Antibody substitutions against a Caenorhabditis japonica death domain-containing protein

This site mixes positively charged lysines with aromatic and aliphatic patches, so a binder has to cover nonpolar surface without stranding the charges beside it. The target is a death domain-containing protein from Caenorhabditis japonica, possibly one domain of it, and the binder is an antibody Fv. Structures and outcomes are computed, not measured, with each effect judged by comparing predicted interfaces.

Target: MGEPLNLSQITLISFMKRDILQQICDILDTDNTWETIAAYMPGIHLKDVEACKKFASFSQSPSKLLLRVWCAKGYTTNHLYQLFAKTKLIRLMRIIKPEVNEKFYYLEDKVLNLSKKSTKPKVNPPGSQSASRCKKTESKESSPAPTQSTS

Starting design: VH: EVQLVESGGGLVQPGGSLRLSCVASGLTVSNYAMSWVRQAPGKGLEWVSAIGGPPPATYYSDSVKGRFTISRDSSMNTLYLQMDSLRVEDTAVYFCARFSGYDDYDSDDGALGFDYWGQGTLVTVSS VL: QSVVTQPPSVSAAPGQKVTISCSGGSFDEPLVVVSWYQQLPGTAPKLLIYDATKRASGIPDRFSGSKSGTSATLDITGLQTGDEADYYCGTTDGLSYTTVFGGGTKLTVL

In silico complex, binder last:
């Protein structure tokens, strides 16, 4: 028998707070950023992107449609945070952060460190300080999955 | 204790089909990203396919895309690889493996790698 | 679809140190996980190092990993004859789970 699903750790994209979703979509609709991230979204195909382009030509928000399609495929706010990390969209990571499980928060540091990769420390400070490692201990949770069709 | 056991390998002619199974115990297959990894005799590891935890999106290497289908059955706690249109270059030992990574169902960050492997099943494609 | 490159072989005497390199274009992507595997003759691979630097459970500290830029390194100190194996690095994307393994490195302890 499987372990019960703990739904308190999972937020579907469509159920995030309305003001947070609106801020995300406003940024994604700027300069066609939504189209750039669509290339990295598992389960999003060319036909989905073309539908979003059609919505944009009718002065509708293409990113709202894109996120609605992704949500319907079972993706969550945690997946959206990971997508923003993959595409190095730090501002969006910070905006969605209240909707994201804290076990993923370390990804922000990874993105920040990569954006500074060309800069090396010139001088070690006297009495070098240990950097606190940000490590979270997370409760073990059981998560049954719905049965899914193969693709 | 976690155990992954592959079966379904054998000898098949080019153009033929086989279905591999990986029965899991000590873990729930549908909670994790699961993969097939193959190793041709005397060669290195080659990733073949993966299926995500929730949601169970599927992924394929270019070498097998369109010919192989990964799936799972939650009631049997089993991962499958349906292999069609087999070619001689598909000859390999096939391993199933769990990736313990970033998925929503793994509240323990785990190893962030393939932390459990089966012992493999041999597929030989020859005429 | 990046290529991950390893030297085909390395060797050293018992008690010595070896370094196995691994390079690929995707190593500095934020979601890419770099891992190292040991494969003893006739067995399945075993995870040694995950997330480039962290040892898997039960792995002694004479195995260590590091990453810089597009390169990762596995260091093995205090070599033992039981360390003779093939060693693989691999990269896995944490969102799509697509994985690329290096070609493997055969370690000989002379």
């Amino acid at each position: 028998m499987g372990e019960p699903l703990n739904l308190s750790q999972i937020t579907l994209i469509s159920f995030m707070k309305r003001d947070i979703l609106q801020q995300i979509c406003d940024i994604l609709d700027t300069d066609n950023t939504w189209e750039t991230i669509a290339a990295y979204m598992p389960g999003i195909h060319l036909k989905d992107v073309e539908a979003c382009k059609k919505f944009a030509s009718f002065s509708q928000s293409p990113s709202k449609l894109l996120l609605r399609v992704w949500c319907a495929k079972g993706y969550t706010t945690n997946h959206l945070y990971q997508l923003f990390a993959k595409t190095k969209l730090i501002r969006l990571m910070r905006i969605i952060k209240p909707e994201v499980n804290e076990k993923f928060y370390y990804l922000e540091d990874k993105v920040l460190n990569l954006s500074k990769k060309s800069t090396k420390p010139k001088v070690n400070p006297p009495g070098s300080q240990s950097a606190s490692r940000c490590k979270k201990t997370e409760s073990k949770e059981s998560s049954p999955a719905p049965t899914q069709s193969t693709s | 204790e976690v155990q992954l056991v592959e079966s379904g390998g054998g000898l098949v002619q080019p153009g033929g089909s086989l279905r591999l199974s990986c029965v899991a115990s000590g873990l729930t297959v549908s909670n994790y990203a699961m993969s097939w990894v193959r190793q041709a005799p005397g060669k290195g590891l080659e990733w073949v396919s993966a299926i995500g935890g929730p949601p169970p999106a599927t992924y394929y290497s270019d070498s097998v895309k369109g010919r192989f289908t990964i799936s799972r059955d939650s009631s049997m706690n089993t991962l499958y690889l349906q292999m069609d249109s087999l070619r001689v270059e598909d000859t390999a030992v096939y391993f199933c493996a769990r990736f313990s990574g970033y998925d929503d169902y793994d509240s323990d960050d785990g190893a962030l790698g393939f932390d459990y492997w089966g012992q493999g099943t041999l597929v030989t494609v020859s005429s | 679809q990046s290529v991950v490159t390893q030297p085909p072989s390395v060797s050293a005497a018992p008690g010595q140190k070896v370094t196995i390199s691994c390079s690929g274009g995707s190593f500095d992507e934020p979601l890419v996980v770099v891992s190292w595997y040991q494969q003893l003759p006739g067995t399945a691979p075993k995870l040694l190092i995950y997330d480039a630097t962290k040892r898997a459970s039960g792995i002694p500290d004479r195995f260590s990993g590091s990453k810089s830029g597009t390169s990762a390194t596995l260091d093995i100190t205090g070599l033992q004859t039981g360390d003779e194996a093939d060693y693989y690095c691999g990269t896995t994307d944490g969102l799509s789970y697509t994985t690329v393994f290096g070609g493997g490195t055969k370690l000989t302890v002379l």

Numbering runs sequentially along each chain, not by an antibody scheme. At the start, the heavy-chain CDR-H3 loop reaches target I10, T76 and the helical stretch around K103, while CDR-H2 rests on target P42, G74 and Y75. Light-chain P30, L31 and L95 cover a largely helical surface that includes target L83, A85, L107, V111 and L114. Light-chain D28, D51 and D93 pair with target K117, K110 and K86, respectively. Each round modifies the incumbent, the best design so far, and is compared with it.

Round 1 makes two CDR-H3 substitutions, Y to L at heavy-chain position 105 and D to Y at heavy-chain position 109. The variant underperforms badly in silico. The original tyrosine lies against target L5 and I10, and the aspartate grazes target K103. The variant cannot be placed reliably. Losing a broad ring or an acid near a lysine could each contribute, and neither substitution is kept.

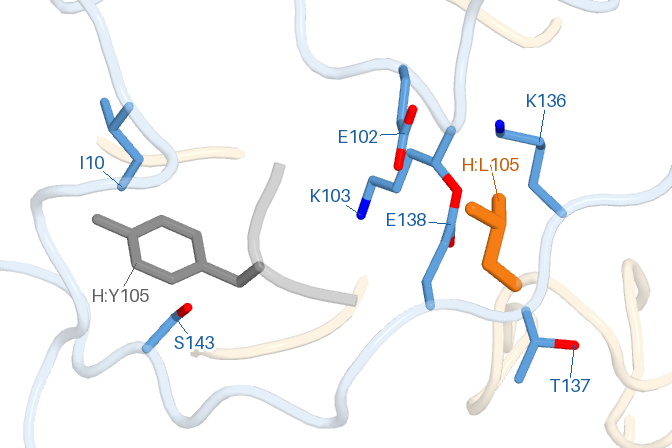
Heavy-chain Y to L at position 105 near target I10 and K103, overlaid on the incumbent's pose, with the old side chain gray, the new one orange and target residues blue. Each close-up shows one of several predicted models, with close polar atoms joined by dashes; the text counts only contacts that most of the models share.

Round 2 substitutes D to P at heavy-chain position 104. Computed binding goes down sharply. The aspartate hydrogen bonds to target T76, N78 and H79, whereas the proline variant has no dependable pose. Proline cannot make those side-chain bonds and also restricts the backbone, which may distort CDR-H3. The incumbent stays.

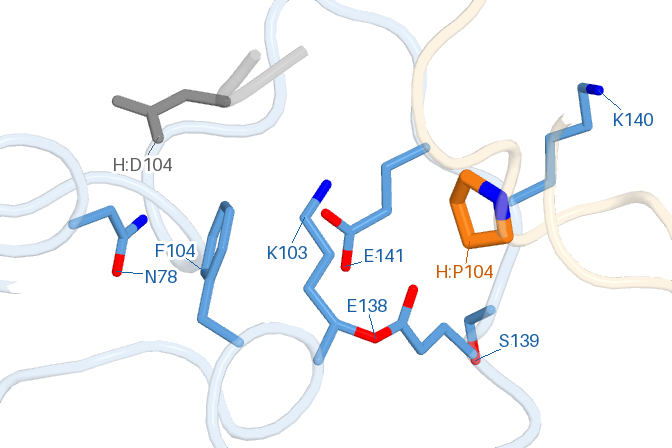
Heavy-chain D to P at position 104, overlaid on the incumbent's pose near target N78, K103 and F104.

Round 3 pairs D to M at heavy-chain position 104 with D to G at light-chain position 51, in CDR-L2. The pair is predicted to diminish binding greatly. It removes both the aspartate's hydrogen bonds around target T76 and the light-chain salt bridge to target K110, and no trustworthy complex emerges. The two losses cannot be weighed separately, and the variant is dropped.

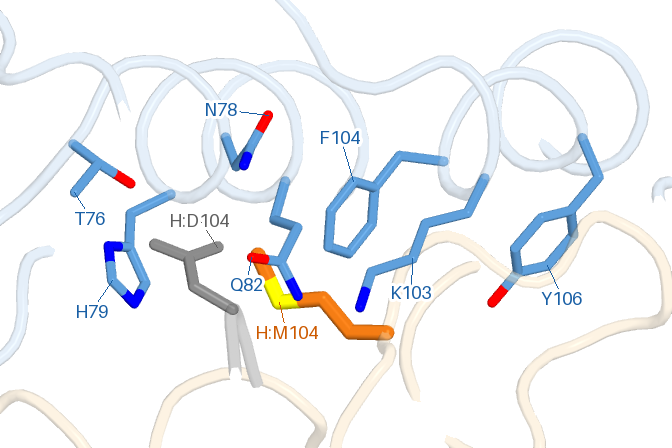
Heavy-chain D to M at position 104, overlaid on the incumbent's pose near target T76, N78 and H79.

Round 4 tests S to L at heavy-chain position 107, in CDR-H3. In silico, it underperforms the incumbent by a wide margin. The serine only brushes target K103, yet with leucine the binder's placement becomes uncertain. So slight a contact does not explain the result. Serine remains.

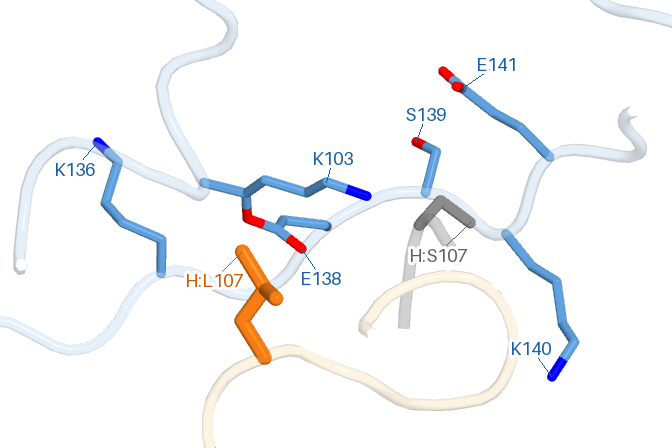
Heavy-chain S to L at position 107, overlaid on the incumbent's pose near target K103 and E141.

Round 5 combines Y to F at heavy-chain position 105 with D to E at heavy-chain position 106. Computed binding falls steeply. The tyrosine covers target L5 and I10, and the aspartate shares a backbone hydrogen bond with target K103. Although the substitutions preserve the ring and the charge, the model finds no convincing arrangement, so the loop may be sensitive to a missing hydroxyl or a longer acid. Both are discarded.

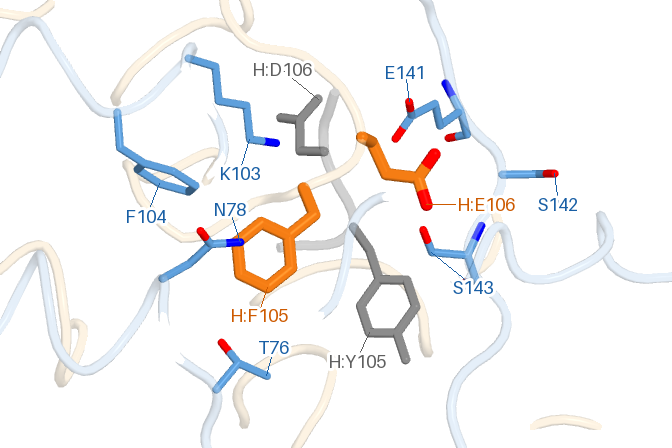
Heavy-chain Y to F at position 105 and D to E at position 106, overlaid on the incumbent's pose near target T76, N78 and K103.

Round 6 brings Y to D at heavy-chain position 102 and Y to G at light-chain position 97, in CDR-L3. Together they are predicted to diminish binding severely. Heavy-chain Y102 rests against target F104 and Y106 and hydrogen bonds to the latter, a role that a short, charged aspartate is unlikely to fill. Light-chain Y97 has no consistent target contact but could support its loop. With no reliable pose, the cause stays unresolved, and the incumbent holds.

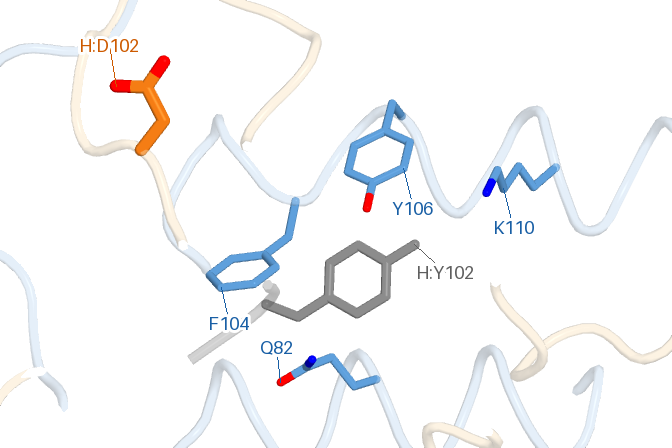
Heavy-chain Y to D at position 102, overlaid on the incumbent's pose near target F104 and Y106.

Round 7 substitutes S to L at light-chain position 96, in CDR-L3. Computed binding is essentially unchanged. Where serine skims target K86, leucine lies against both K86 and target P42. The pose shifts, giving heavy-chain P55 a contact with target K73 and heavy-chain Y102 a backbone hydrogen bond with target K103. It also brings light-chain K67 near target K110, and repulsion between them may offset the gains. The substitution is not adopted.

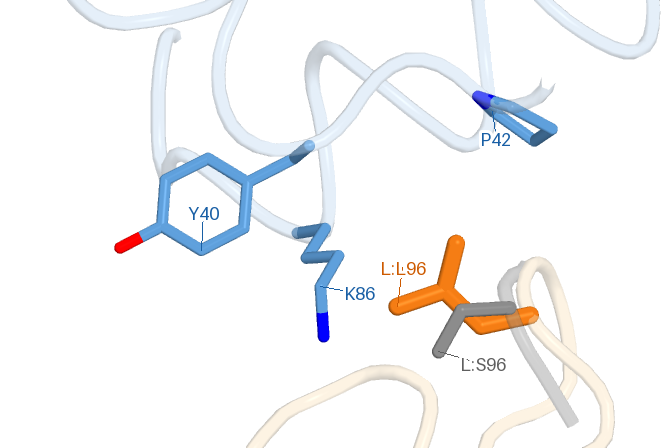
Light-chain S to L at position 96, with target Y40, P42 and K86.

Round 8 joins D to L at heavy-chain position 103 with E to Y at light-chain position 29, in CDR-L1. This variant underperforms heavily in silico. The aspartate shares a backbone hydrogen bond with target K103, and the glutamate lightly touches target K86, K88 and L114. The variant's docking is unresolved. Removing two acids beside lysines plausibly weakens electrostatic attraction, and neither substitution carries forward.

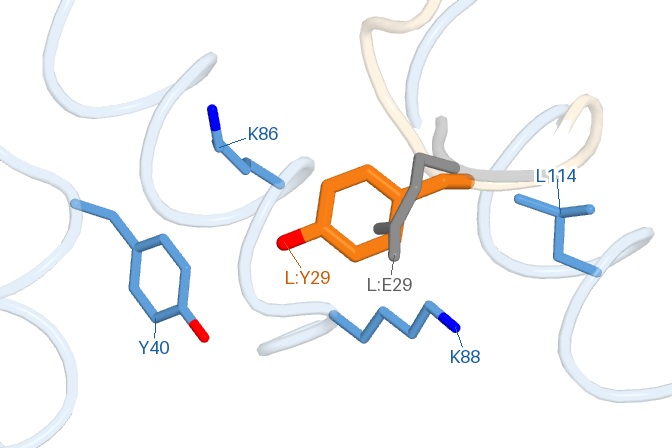
Light-chain E to Y at position 29, overlaid on the incumbent's pose near target K86, K88 and L114.

Round 9 makes two CDR-L3 substitutions, G to T at light-chain position 94 and S to L at light-chain position 96. Computed binding goes up. The binder takes a different pose, with leucine again against target P42 and K86, while threonine, like glycine, only grazes target Q82. Since the leucine alone is neutral, threonine makes the difference in this pairing, perhaps by restricting a loop that glycine leaves flexible. This variant becomes the incumbent.

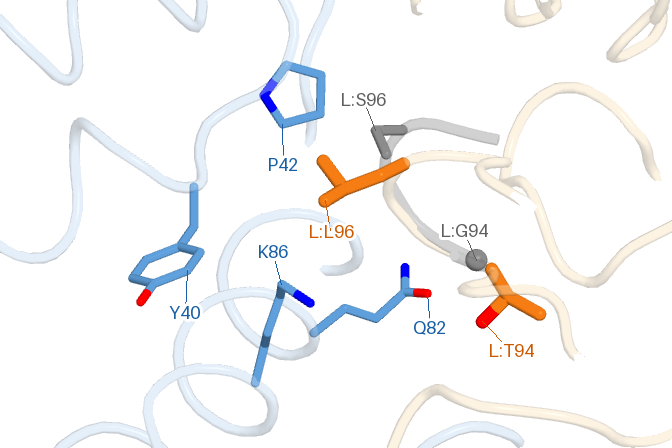
Light-chain G to T at position 94 and S to L at position 96, with target P42, Q82 and K86.

Round 10 returns to S to L at heavy-chain position 107. It outperforms the incumbent in silico. The serine now has no regular target partner, and leucine just reaches target Q9 in another new pose, too little contact to explain the gain. The contrast with round 4 suggests that the effect depends on how the altered CDR-L3 seats the binder. The leucine is carried forward.

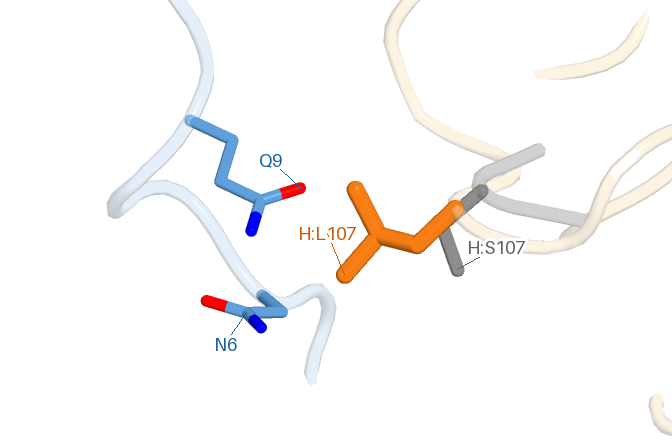
Heavy-chain S to L at position 107 near target N6 and Q9, with the old binder overlaid on the new pose.

Round 11 tests P to A at heavy-chain position 56, in CDR-H2. The substitution is predicted to diminish binding. Neither residue keeps a contact with the target. The pose shifts, and heavy-chain Y102 and D106 gain packing and a salt bridge, respectively, with target K103, while heavy-chain Y105 meets target P4. These gains do not account for a decline, which may reflect a less rigid loop. Proline stays.

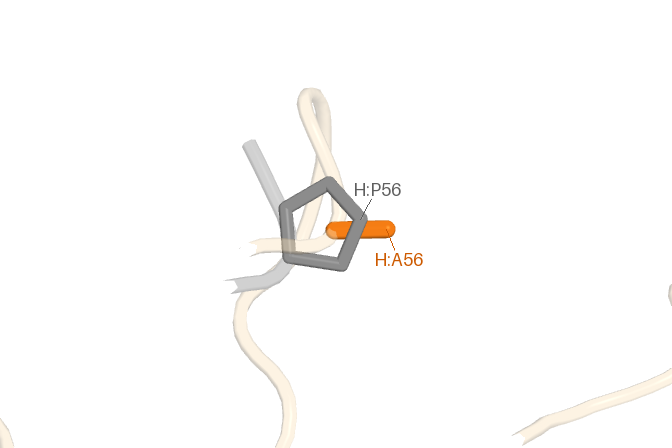
Heavy-chain P to A at position 56, with no target residue close enough to be drawn.

Round 12 couples D to L at heavy-chain position 104 with E to Y at light-chain position 29. Computed binding goes down a long way. The aspartate packs against and hydrogen bonds to target T76 and N78, and the glutamate now brushes target K110 and L114. Leucine cannot reproduce those bonds, and the variant lacks a credible pose. However, the same light-chain tyrosine appears in round 8 and could be responsible both times. The incumbent is retained.

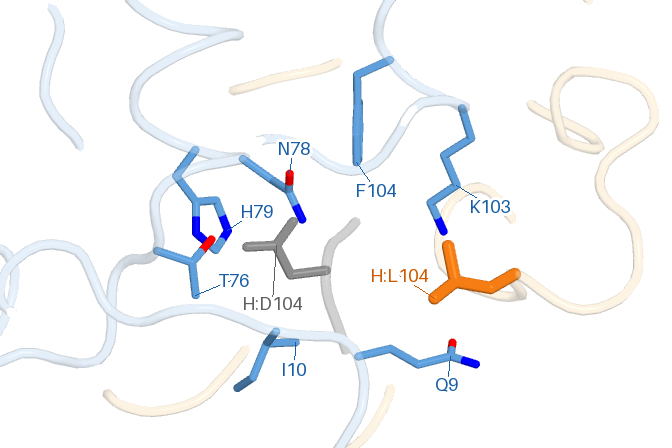
Heavy-chain D to L at position 104, overlaid on the incumbent's pose near target I10, T76 and N78.

Round 13 introduces Y to K at heavy-chain position 59, in CDR-H2, and D to Y at light-chain position 28, in CDR-L1. In silico, the pair underperforms drastically. The original tyrosine leans on target P42 and the aspartate on target L114, but the variant has no well-defined placement. Both substitutions make the binder more positive, which may suit this lysine-rich site poorly. Neither is kept.

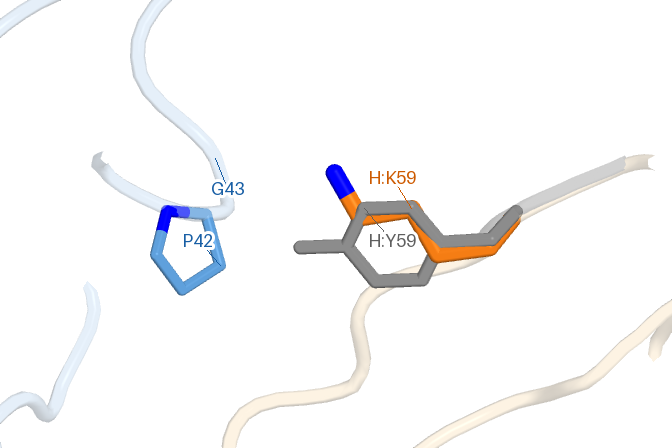
Heavy-chain Y to K at position 59, overlaid on the incumbent's pose near target P42 and G43.

Round 14 substitutes P to T at heavy-chain position 54, in CDR-H2. A large drop in computed binding follows. The proline makes only glancing contact with target H79, yet without it the complex cannot be modelled with confidence. As in round 11, the run of prolines may matter mainly for holding the loop's shape. The incumbent stands.

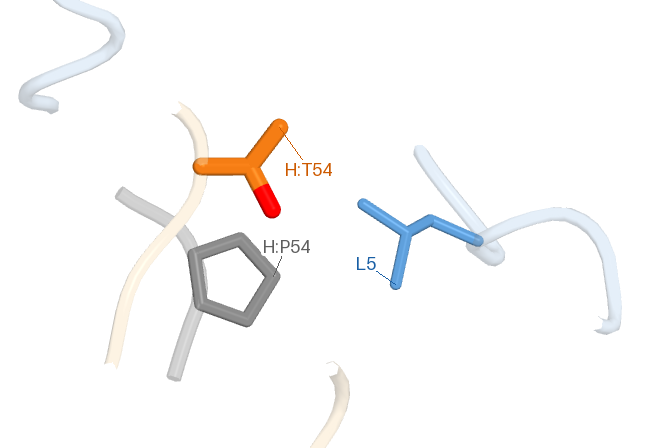
Heavy-chain P to T at position 54, overlaid on the incumbent's pose near target L5.

Round 15 combines D to Y at heavy-chain position 104 with L to W at light-chain position 96. The combination is predicted to boost binding. In a different pose, tyrosine gives up the aspartate's hydrogen bonds to target T76 and N78 and settles against target I10 and T76. Tryptophan keeps leucine's contacts with target P42 and K86, extends to target Y40 and P125, and hydrogen bonds to the Y40 backbone. Its broad ring and NH donor seem well matched to this patch, but neither substitution is tested alone. Both enter the incumbent, showing that the aspartate is replaceable in this setting.

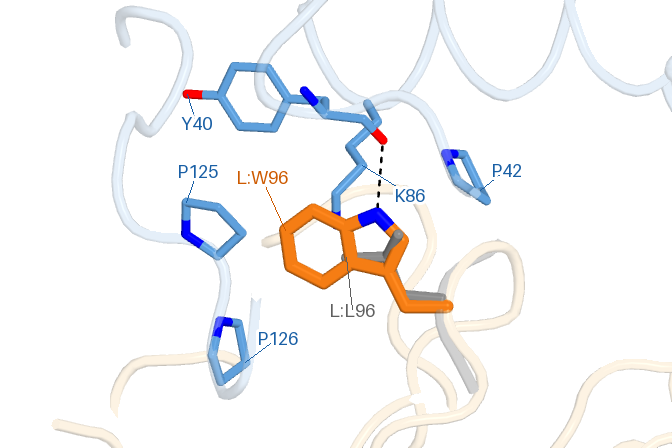
Light-chain L to W at position 96 near target Y40, P42, K86 and P125, with the old binder overlaid on the new pose.

Round 16 tests V to S at light-chain position 32, in CDR-L1. Computed binding stays about level. Valine skims target K110, while serine gains a backbone hydrogen bond with it as the pose shifts. The bond may merely replace one to water. Valine is retained.

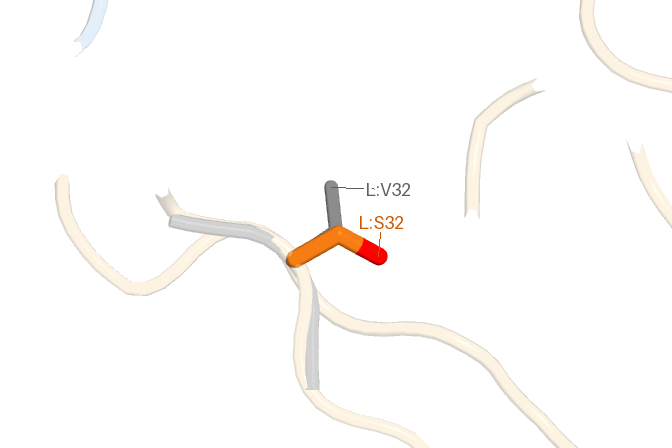
Light-chain V to S at position 32, with the old binder overlaid on the new pose and no target residue close enough to be drawn.

Round 17 substitutes P to Y at light-chain position 30, in CDR-L1. It is predicted to diminish binding sharply. The proline nestles against target A85, V111 and L114 and shares a backbone hydrogen bond with target K110. The tyrosine variant finds no secure pose, probably because its ring is too bulky here or the loop loses proline's constraint. Proline stays.

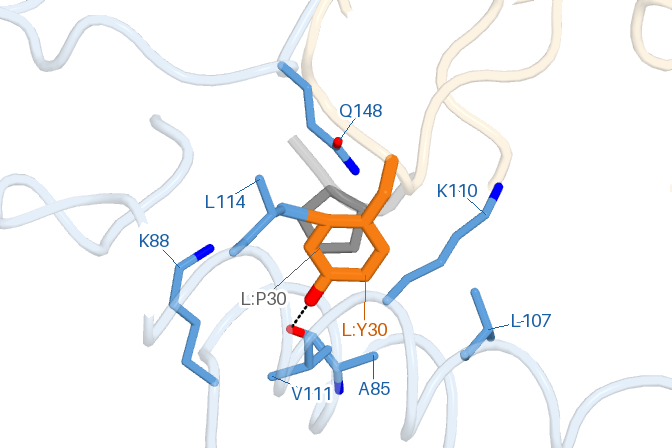
Light-chain P to Y at position 30, with target A85, K110, V111 and L114.

The best design overall comes from round 15, with heavy-chain Y104 and L107 and light-chain T94 and W96. It far outperforms the start in silico, and its interface is predicted with confidence.

Final design: VH: EVQLVESGGGLVQPGGSLRLSCVASGLTVSNYAMSWVRQAPGKGLEWVSAIGGPPPATYYSDSVKGRFTISRDSSMNTLYLQMDSLRVEDTAVYFCARFSGYDYYDLDDGALGFDYWGQGTLVTVSS VL: QSVVTQPPSVSAAPGQKVTISCSGGSFDEPLVVVSWYQQLPGTAPKLLIYDATKRASGIPDRFSGSKSGTSATLDITGLQTGDEADYYCGTTDTLWYTTVFGGGTKLTVL

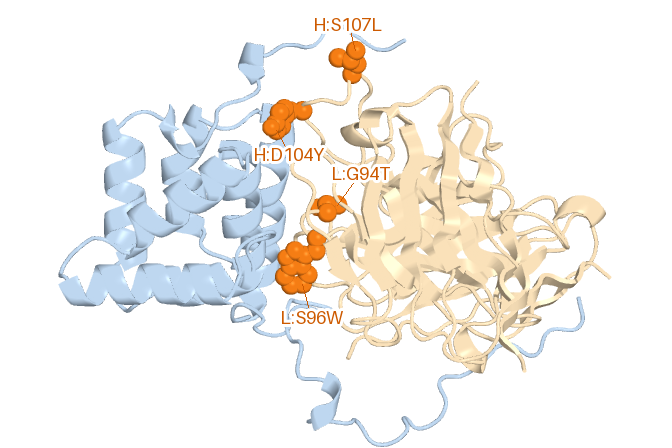
The final complex, with the target pale blue, the binder pale orange and side chains that differ from the start as orange spheres.

The predictions favor compact nonpolar residues on the target's helical face: light-chain P30 against target A85, V111 and L114, light-chain L31 against target Q82, K86 and L107, and light-chain L95 against target P42 and L83. Around these they favor aromatics, with light-chain W96 at target Y40 and P42, heavy-chain Y104 at target I10 and T76, and heavy-chain Y102 at target K103, F104 and Y106. Heavy-chain P55 covers target K73, G74 and Y75. Acids complement the lysines, with light-chain D93 bridging to target K86 and heavy-chain D109 to target K103.

The predictions also favor keeping the CDR-H2 prolines and, in this background, light-chain T94 and heavy-chain L107, although these two touch the target little. They disfavor tyrosine at light-chain position 30 and proline at heavy-chain position 104. Removing acids near target lysines looks risky, though that evidence comes from paired substitutions. An added contact alone does not ensure higher computed binding, and a substitution's effect can reverse when the rest of the binder changes.